Student: The target is Mos transposase: MRYTEQFKKGMARAIVAKGMDYKELSEKVGIHADTLRRWTKQYRDEVAEDQSKRKNYSDDYKKSVVKEMLLEGVTYKEMARRTGVSAPTLSYWDDRYRYEVMDDLTKESRRKKKQRYIKEMRWHRYGSSAGRYE

The starting antibody Fv is: VH: QVQLVQSGAELKKPGASVKLSCKASGYNFLAYNLSWVKQATGQGLEWIGEINPLTGVTYYNEKFKGRATLTADKSTSTAYMELRSLRSEDSAVYFCARLRGGRSGSIWGTGTTVTVSS VL: DIQMTQSPSSLSASVGDRVTITCKASDHIDGFLAWYQQKPGQAPRLLISGASSLATGVPSRFSGSGTGKDYTLTISSLQPEDFATYYCQQYDDFPLTFGGGTKVEIK

Modelled complex:
Amino acid sequence: MRYTEQFKKGMARAIVAKGMDYKELSEKVGIHADTLRRWTKQYRDEVAEDQSKRKNYSDDYKKSVVKEMLLEGVTYKEMARRTGVSAPTLSYWDDRYRYEVMDDLTKESRRKKKQRYIKEMRWHRYGSSAGRYE
Amino acid sequence: QVQLVQSGAELKKPGASVKLSCKASGYNFLAYNLSWVKQATGQGLEWIGEINPLTGVTYYNEKFKGRATLTADKSTSTAYMELRSLRSEDSAVYFCARLRGGRSGSIWGTGTTVTVSS
Amino acid sequence: DIQMTQSPSSLSASVGDRVTITCKASDHIDGFLAWYQQKPGQAPRLLISGASSLATGVPSRFSGSGTGKDYTLTISSLQPEDFATYYCQQYDDFPLTFGGGTKVEIK
């Protein structure tokens, strides 16, 4: 029997987004679990991305969640508890945004250090003589 | 080449402490938590805890809390585990490993054998 | 704590056999499960992450499946280099926990 790509994606969504067991889904739809596993692997990232869009999460929000996970080192399970976002979706966001968030953190730290250095140099060059007496 | 290179074998007496090192190379050390795992001879694997090398935040298995201390040195990309009040049952190979994060999967260190004998 | 019950603890098989190892979690782990191969004197080698994702450089005869609490590693046609001990590991929640291992021996 030939299955449409939309039907295959719908089966993957039942697993990925709705948390159904492969055996349970196999029994309900009459399709071998191995076939369902293959379709889920094929569509997992697309389904997680679609679920993210359906919940109307901004890129800034997704990055903020990934930043929090990175800085605190918590599990996806704990972050799911805090946010109400499913752990598979959080894993997808982590894979997508982690390097960008890490790069942003590095650039912000360097920018803050540079700004502090410039303020310190201005203070020593243009500020009062108070620094000489402290 | 992603690597986790660990310090050499240790021979200790009961009651002593040991500090093991794990030097990371070939990936961004600060971007991923680093775990420590115990394997006694002929036995399974037991997670000790992990550290966020960027922030220093740690998570411990309760079995080791109070005896194990995880630290990291950003400047040398090196993680450390100190295990205090050693007992004979602490004789094992100790691995550092990156067990969580990203699509890159796990990376395991070379292992350090610790022998605790009277 | 999430306990990982791995079975069998050991098995004997011949080259070419299909080998199946199971791992049951005491609570749902959302597919955050890895499979490792370990040979004596070596660190564990990652085979599968995310329950079903084959690691780079791992032969396609290895496959992983499962959801919720029940996970399976399959070796479709056992090779001489596959005689080793295999471990599952969950990374869904702290503490991270491993199965007890399955030693695969030559028959």
């Amino acid at each position: 029997m030939r299955y449409t790509e939309q039907f295959k994606k719908g089966m993957a969504r039942a697993i990925v987004a709705k948390g159904m067991d492969y055996k349970e889904l196999s029994e309900k739809v009459g399709i071998h679990a191995d076939t369902l596993r293959r379709w889920t692997k094929q569509y997992r990232d697309e389904v997680a991305e679609d679920q993210s869009k359906r919940k109307n999460y901004s890129d800034d929000y997704k990055k903020s969640v990934v930043k929090e996970m990175l800085l605190e080192g918590v599990t996806y399970k704990e972050m799911a508890r805090r946010t109400g976002v499913s752990a598979p979706t959080l894993s997808y966001w982590d894979d997508r945004y982690r390097y960008e968030v890490m790069d942003d953190l590095t650039k912000e730290s360097r920018r803050k250090k540079k700004q502090r250095y410039i303020k310190e140099m201005r203070w020593h060059r243009y500020g009062s003589s108070a620094g000489r007496y402290e | 080449q992603v690597q986790l290179v660990q310090s050499g074998a240790e021979l200790k007496k009961p009651g002593a402490s040991v500090k093991l090192s794990c030097k990371a190379s070939g990936y961004n050390f600060l971007a991923y938590n680093l775990s420590w795992v115990k394997q006694a001879t002929g036995q399974g694997l037991e997670w000790i805890g992990e550290i966020n090398p960027l922030t220093g935040v740690t998570y411990y298995n309760e079995k080791f809390k109070g005896r194990a201390t995880l630290t990291a040195d950003k400047s040398t990309s090196t993680a450390y585990m100190e295990l205090r009040s050693l007992r004979s049952e602490d004789s094992a190979v100790y691995f550092c490993a990156r067990l969580r994060g990203g699509r890159s999967g796990s990376i395991w260190g070379t292992g350090t054998t610790v022998t605790v004998s009277s | 704590d999430i306990q990982m019950t791995q079975s069998p603890s050991s098995l004997s098989a011949s080259v070419g056999d299909r080998v199946t190892i199971t791992c049951k979690a005491s609570d749902h782990i959302d597919g955050f499960l890895a499979w490792y191969q370990q040979k004596p004197g070596q660190a564990p080698r990652l085979l599968i992450s995310g329950a079903s994702s084959l690691a780079t450089g791992v032969p396609s005869r290895f496959s992983g499946s499962g959801t919720g609490k029940d996970y399976t590693l399959t070796i479709s046609s056992l090779q001489p280099e596959d005689f080793a001990t295999y471990y599952c590991q969950q990374y869904d929640d702290f503490p991270l926990t491993f199965g007890g291992g399955t030693k695969v021996e030559i028959k």

Tutor: All structures and binding effects here are computed predictions, not experimental measurements.

Student: Numbering each chain sequentially, with H: for heavy and L: for light, what does H:R103S do?

Tutor: This variant is predicted to bind more weakly. In CDR-H3, H:Arg103 rests against target Asp95 and hydrogen-bonds to its backbone. Serine is probably too short to do likewise, though the variant has no reliable pose to inspect. The starting sequence remains the working design.

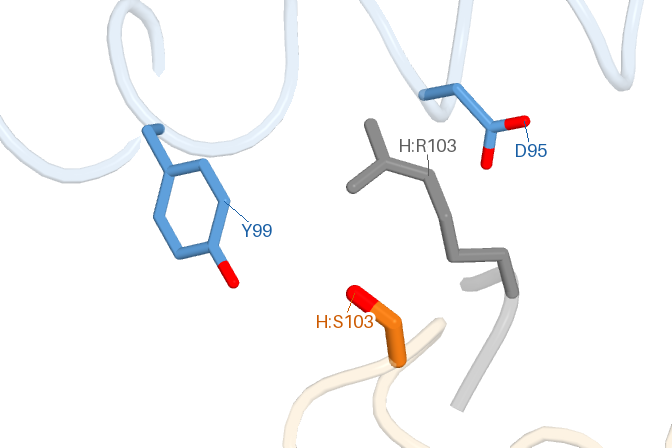
H:R103S beside target Asp95 and Tyr99, with the old side chain gray, the new one orange and target residues blue. Only one of the repeated predictions is pictured each time, with dashes for its possible hydrogen bonds; the text counts only contacts that most of the models share.

Student: And L:D93H?

Tutor: The predicted effect is negative, so aspartate stays. L:Asp93, in CDR-L3, lies against target Lys77. The variant cannot be placed confidently, but losing a negative charge beside lysine is a plausible cost.

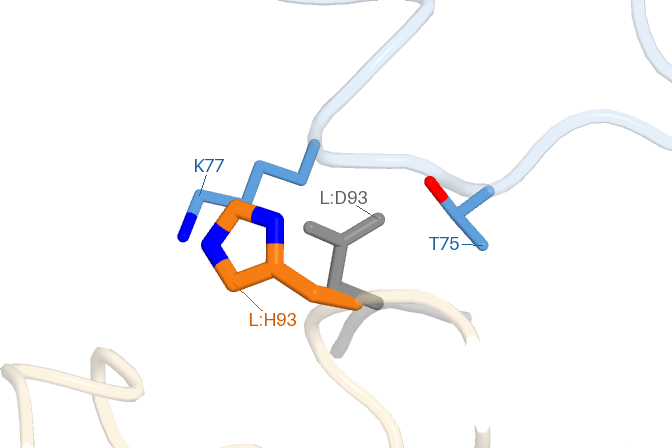
L:D93H overlaid on the earlier pose, with target Thr75 and Lys77.

Student: What about H:N33Q + L:D92L?

Tutor: The modelled interface improves greatly, making this the working design. In CDR-H1, H:Asn33 hydrogen-bonds to the backbone of target Gly73, whereas glutamine only grazes target Met69, Leu70, Gly73 and Arg98. In CDR-L3, L:Leu92 gives up aspartate's salt bridge to target Lys77 but still lies against that residue.

Elsewhere, L:Asp93 gains a salt bridge to target Lys77 and a hydrogen bond to target Thr75, and L:Phe32 reaches target Pro88, while H:Arg100 loses contact with target Thr75. These new contacts may outweigh the losses, but neither swap can be credited alone.

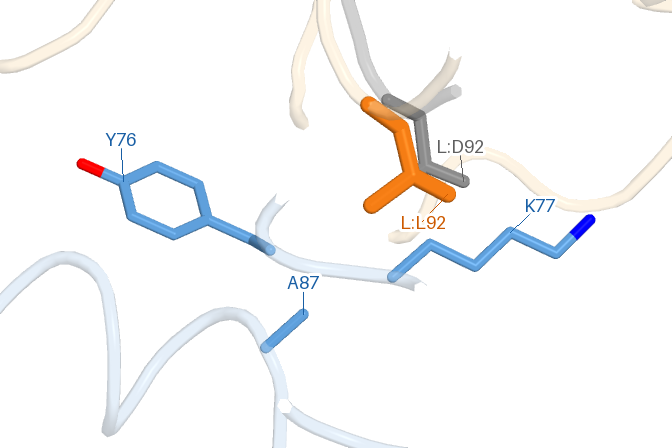
L:D92L with target Tyr76, Lys77 and Ala87.

Student: How does H:Q33H + H:G101Y fare?

Tutor: Predicted binding is about the same, so neither swap is kept. H:His33 replaces glutamine's glancing contacts with a hydrogen bond to the backbone of target Leu70 and packing against target Gly73. In CDR-H3, H:Tyr101 leans on target Arg98 but loses glycine's backbone hydrogen bond to it. H:Arg103 also gains a salt bridge to target Asp45. The gains and losses may cancel.

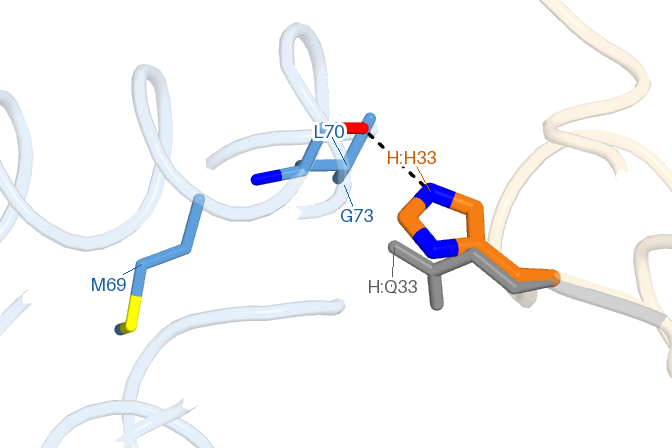
H:Q33H with target Met69, Leu70 and Gly73, the old binder overlaid on the new pose.

Student: What happens with H:A31V?

Tutor: It is predicted to bind more tightly and becomes the working design. In CDR-H1, H:Ala31 touches target Met102 and makes a backbone hydrogen bond to target Arg98. Valine keeps both and adds packing against target Arg98 and Tyr99. Its extra nonpolar bulk seems to repay the loss of a hydrogen bond between H:Tyr32 and target Tyr99.

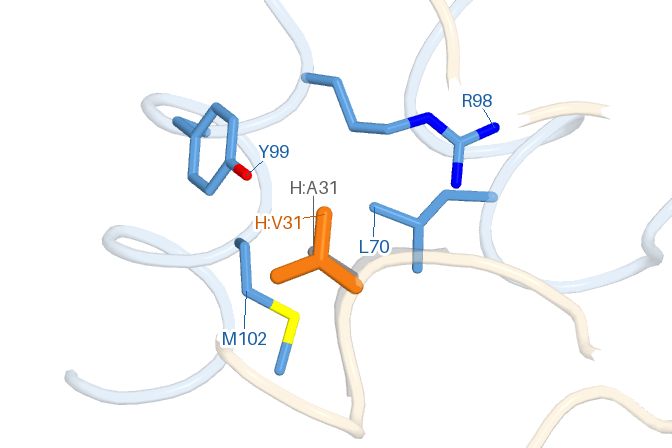
H:A31V with target Leu70, Arg98, Tyr99 and Met102.

Student: And H:L54S?

Tutor: This is expected to be a weaker binder, so leucine stays. H:Leu54, in CDR-H2, packs against target Met102, which serine hardly reaches. A small polar group probably covers methionine's greasy side chain poorly. H:Asn52 also loses its hydrogen bond to the backbone of target Leu71.

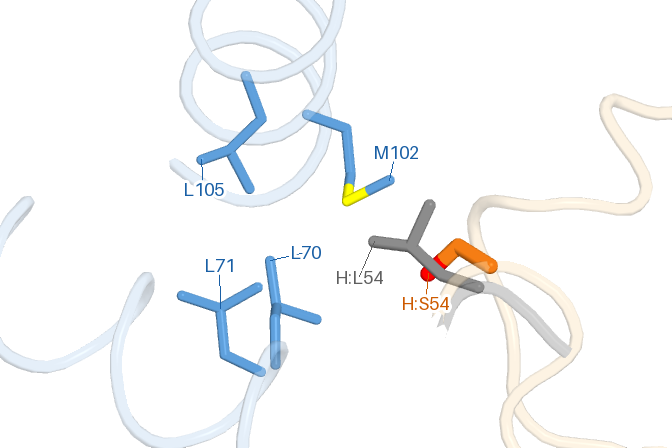
H:L54S with target Leu70, Leu71, Met102 and Leu105.

Student: What comes of L:L92I + L:F94Y?

Tutor: The modelled interface deteriorates sharply, and both CDR-L3 swaps are dropped. L:Ile92 still touches target Lys77 and adds a backbone hydrogen bond to target Thr75. L:Tyr94 keeps phenylalanine's contact with that threonine and hydrogen-bonds to the backbone of target Gly73. Meanwhile, H:Arg103 gains a salt bridge to target Asp95, and H:Tyr59 loses contact with target Gly73. These contacts do not explain so large a decline.

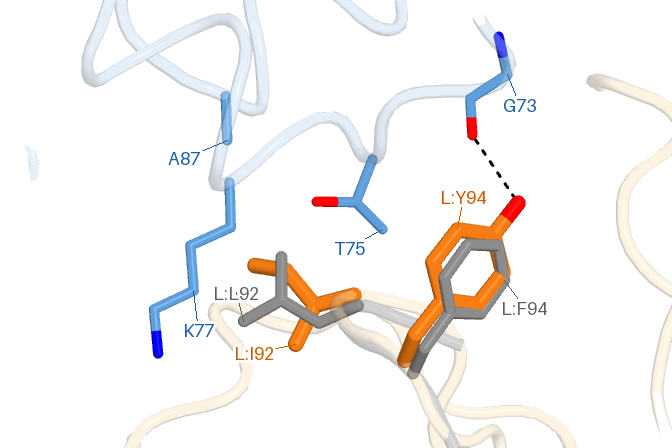
L:L92I + L:F94Y with target Gly73, Thr75, Lys77 and Ala87, the old binder overlaid on the new pose.

Student: How about L:L92R + L:D93I?

Tutor: The predicted effect is strongly negative, so the working design stands. L:Leu92 and L:Asp93 both touch target Lys77, with aspartate supplying the salt bridge and a hydrogen bond to target Thr75. No dependable pose emerges for the variant. Removing the acid while putting a positive charge near lysine is likely unfavorable, though each swap's share is unknown.

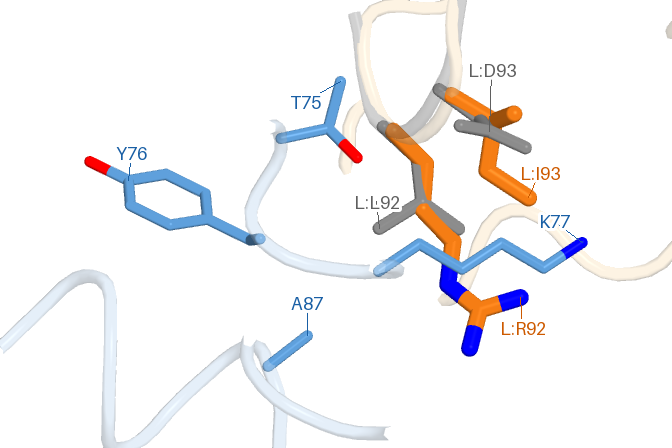
L:L92R + L:D93I overlaid on the earlier pose, with target Thr75, Tyr76, Lys77 and Ala87.

Student: What does H:T55N do?

Tutor: Predicted binding hardly changes, and threonine is retained. Both residues hydrogen-bond from CDR-H2 to the backbone of target Leu71, but asparagine lacks threonine's packing there. Hydrogen bonds from H:Asn52 to target Leu71 and from H:Arg103 to target Asp95 also disappear, suggesting some tolerance for losing these contacts.

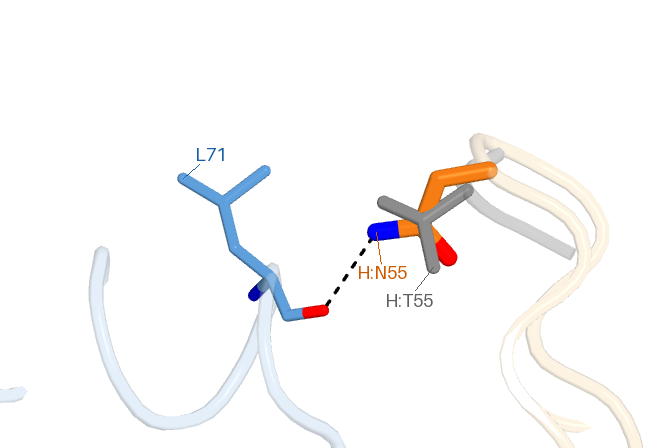
H:T55N with target Leu71.

Student: And H:T55V + H:Y59F?

Tutor: The predicted effect is roughly neutral, so neither is carried forward. Each swap removes a CDR-H2 hydroxyl and its hydrogen bond to the target backbone, at Leu71 and Glu72 respectively. H:Val55 still touches target Leu71, H:Phe59 contacts target Val74 as well as Gly73, and H:Leu54 reaches target Leu70. Added packing may offset the missing bonds.

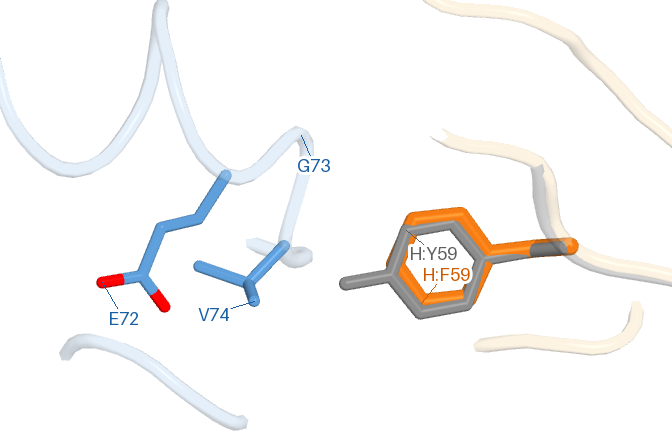
H:Y59F with target Glu72, Gly73 and Val74, the old binder overlaid on the new pose.

Student: What about H:L54I + L:F32Y?

Tutor: This variant is predicted to bind much more weakly and is set aside. H:Ile54 keeps leucine's contact with target Met102 and adds target Leu70 and Leu71. In CDR-L1, L:Tyr32 still meets target Tyr76 and Ser91, but trades packing on target Ala87 and Pro88 for a hydrogen bond to that alanine's backbone. H:Gln33 settles against target Gly73, and L:Asp27 loses its salt bridge to target Lys77. Altered branching or the added hydroxyl might fit poorly, but the contacts single out no cause.

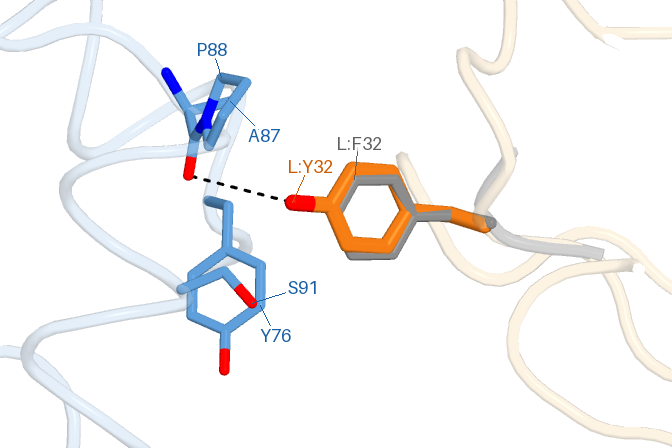
L:F32Y with target Tyr76, Ala87, Pro88 and Ser91, the old binder overlaid on the new pose.

Student: How does H:T55L + H:R100L turn out?

Tutor: It is expected to be a far weaker binder, leaving the working design unchanged. H:Thr55 touches and hydrogen-bonds to target Leu71, while H:Arg100, in CDR-H3, hydrogen-bonds to the target's loop backbone at Gly73 and Val74. Leucine side chains cannot make such bonds, and the variant has no trustworthy pose. Since H:Thr55 tolerates other swaps, losing arginine is the likelier cause, although neither change is isolated.

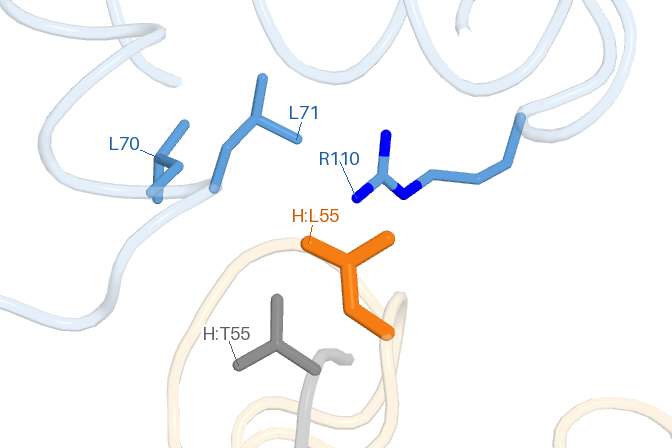
H:T55L with target Leu70, Leu71 and Arg110.

Student: And H:L30F + L:D93E?

Tutor: The modelled interface is about as good as before, so neither swap is adopted. In CDR-H1, H:Phe30 touches target Met102 as leucine does. L:Glu93 preserves the packing and salt bridge with target Lys77 but loses the hydrogen bond to target Thr75, and L:Asp27 loses its own bridge to that lysine. Charge may matter more than exact length at L:Asp93.

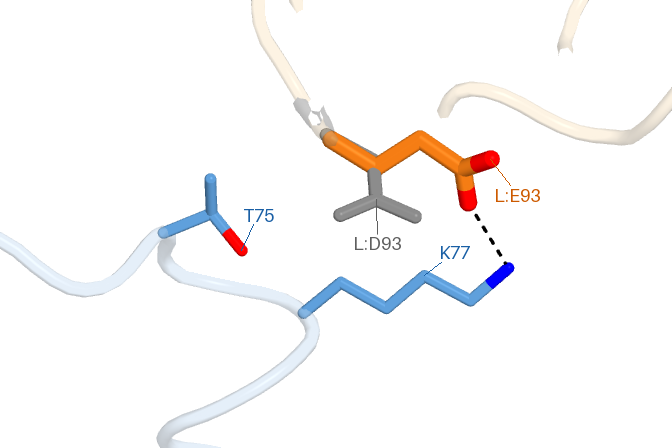
L:D93E with target Thr75 and Lys77, the old binder overlaid on the new pose.

Student: What happens with H:Y32A + L:F32I?

Tutor: The predicted effect is positive, and both swaps join the working design. In CDR-H1, H:Tyr32 lies against target Arg98 and Tyr99, whereas alanine only brushes the arginine. L:Ile32 keeps phenylalanine's contacts with target Tyr76 and Ala87 but not Pro88 or Ser91.

In CDR-H3, H:Arg98 now touches and hydrogen-bonds to target Tyr99, and H:Gly101 gains a backbone hydrogen bond to target Arg98. Lost are the H:Asn52 bond to target Leu71, the H:Tyr59 contact with target Gly73 and the L:Asp27 bridge to target Lys77. Smaller side chains may let CDR-H3 settle closer, but their contributions cannot be separated.

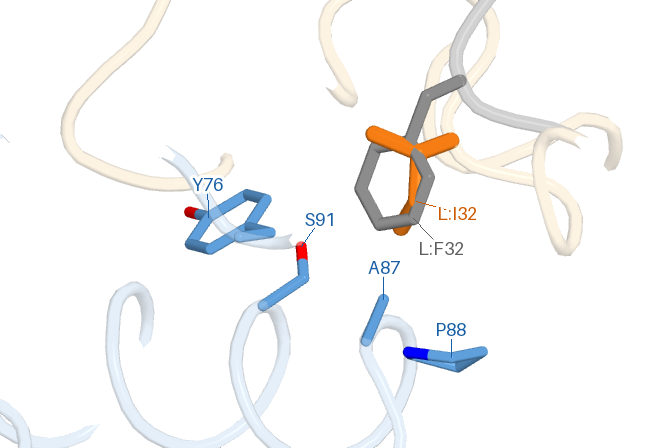
L:F32I with target Tyr76, Ala87, Pro88 and Ser91.

Student: Which design is best overall?

Tutor: The one carrying H:A31V + H:Y32A + H:N33Q + L:F32I + L:D92L, which is predicted to bind much more tightly than the start and has a confidently modelled interface. Its sequence is: VH: QVQLVQSGAELKKPGASVKLSCKASGYNFLVAQLSWVKQATGQGLEWIGEINPLTGVTYYNEKFKGRATLTADKSTSTAYMELRSLRSEDSAVYFCARLRGGRSGSIWGTGTTVTVSS VL: DIQMTQSPSSLSASVGDRVTITCKASDHIDGILAWYQQKPGQAPRLLISGASSLATGVPSRFSGSGTGKDYTLTISSLQPEDFATYYCQQYLDFPLTFGGGTKVEIK

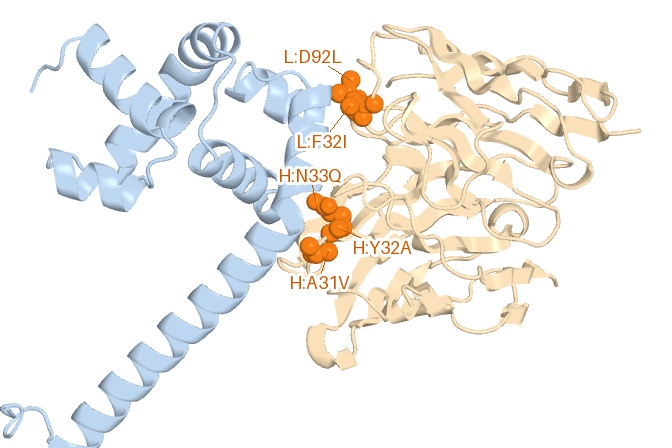
The final complex, with the target pale blue, the binder pale orange and side chains that differ from the start as orange spheres.

Student: What does this target want from a binder?

Tutor: The predictions favor nonpolar side chains around target Met102, supplied by H:Leu30, H:Val31 and H:Leu54; single swaps support the latter two. They also favor nonpolar contact with target Tyr76 from L:Ile32 and L:Leu92, though both arrive in paired swaps. Nearby, L:Phe94 covers target Thr75, and an acid, L:Asp93, faces target Lys77. In CDR-H3, they favor keeping arginines: H:Arg100 at the backbone of target Gly73 and Val74, H:Arg103 at target Asp95, and H:Arg98 at target Tyr99, perhaps given room by the small H:Ala32.

They disfavor serine in place of H:Leu54 or H:Arg103, and loss of the charge on L:Asp93. Evidence from pairs also warns against replacing H:Arg100, and against the seemingly mild L:L92I + L:F94Y and H:L54I + L:F32Y, both predicted to weaken binding greatly despite adding hydrogen bonds.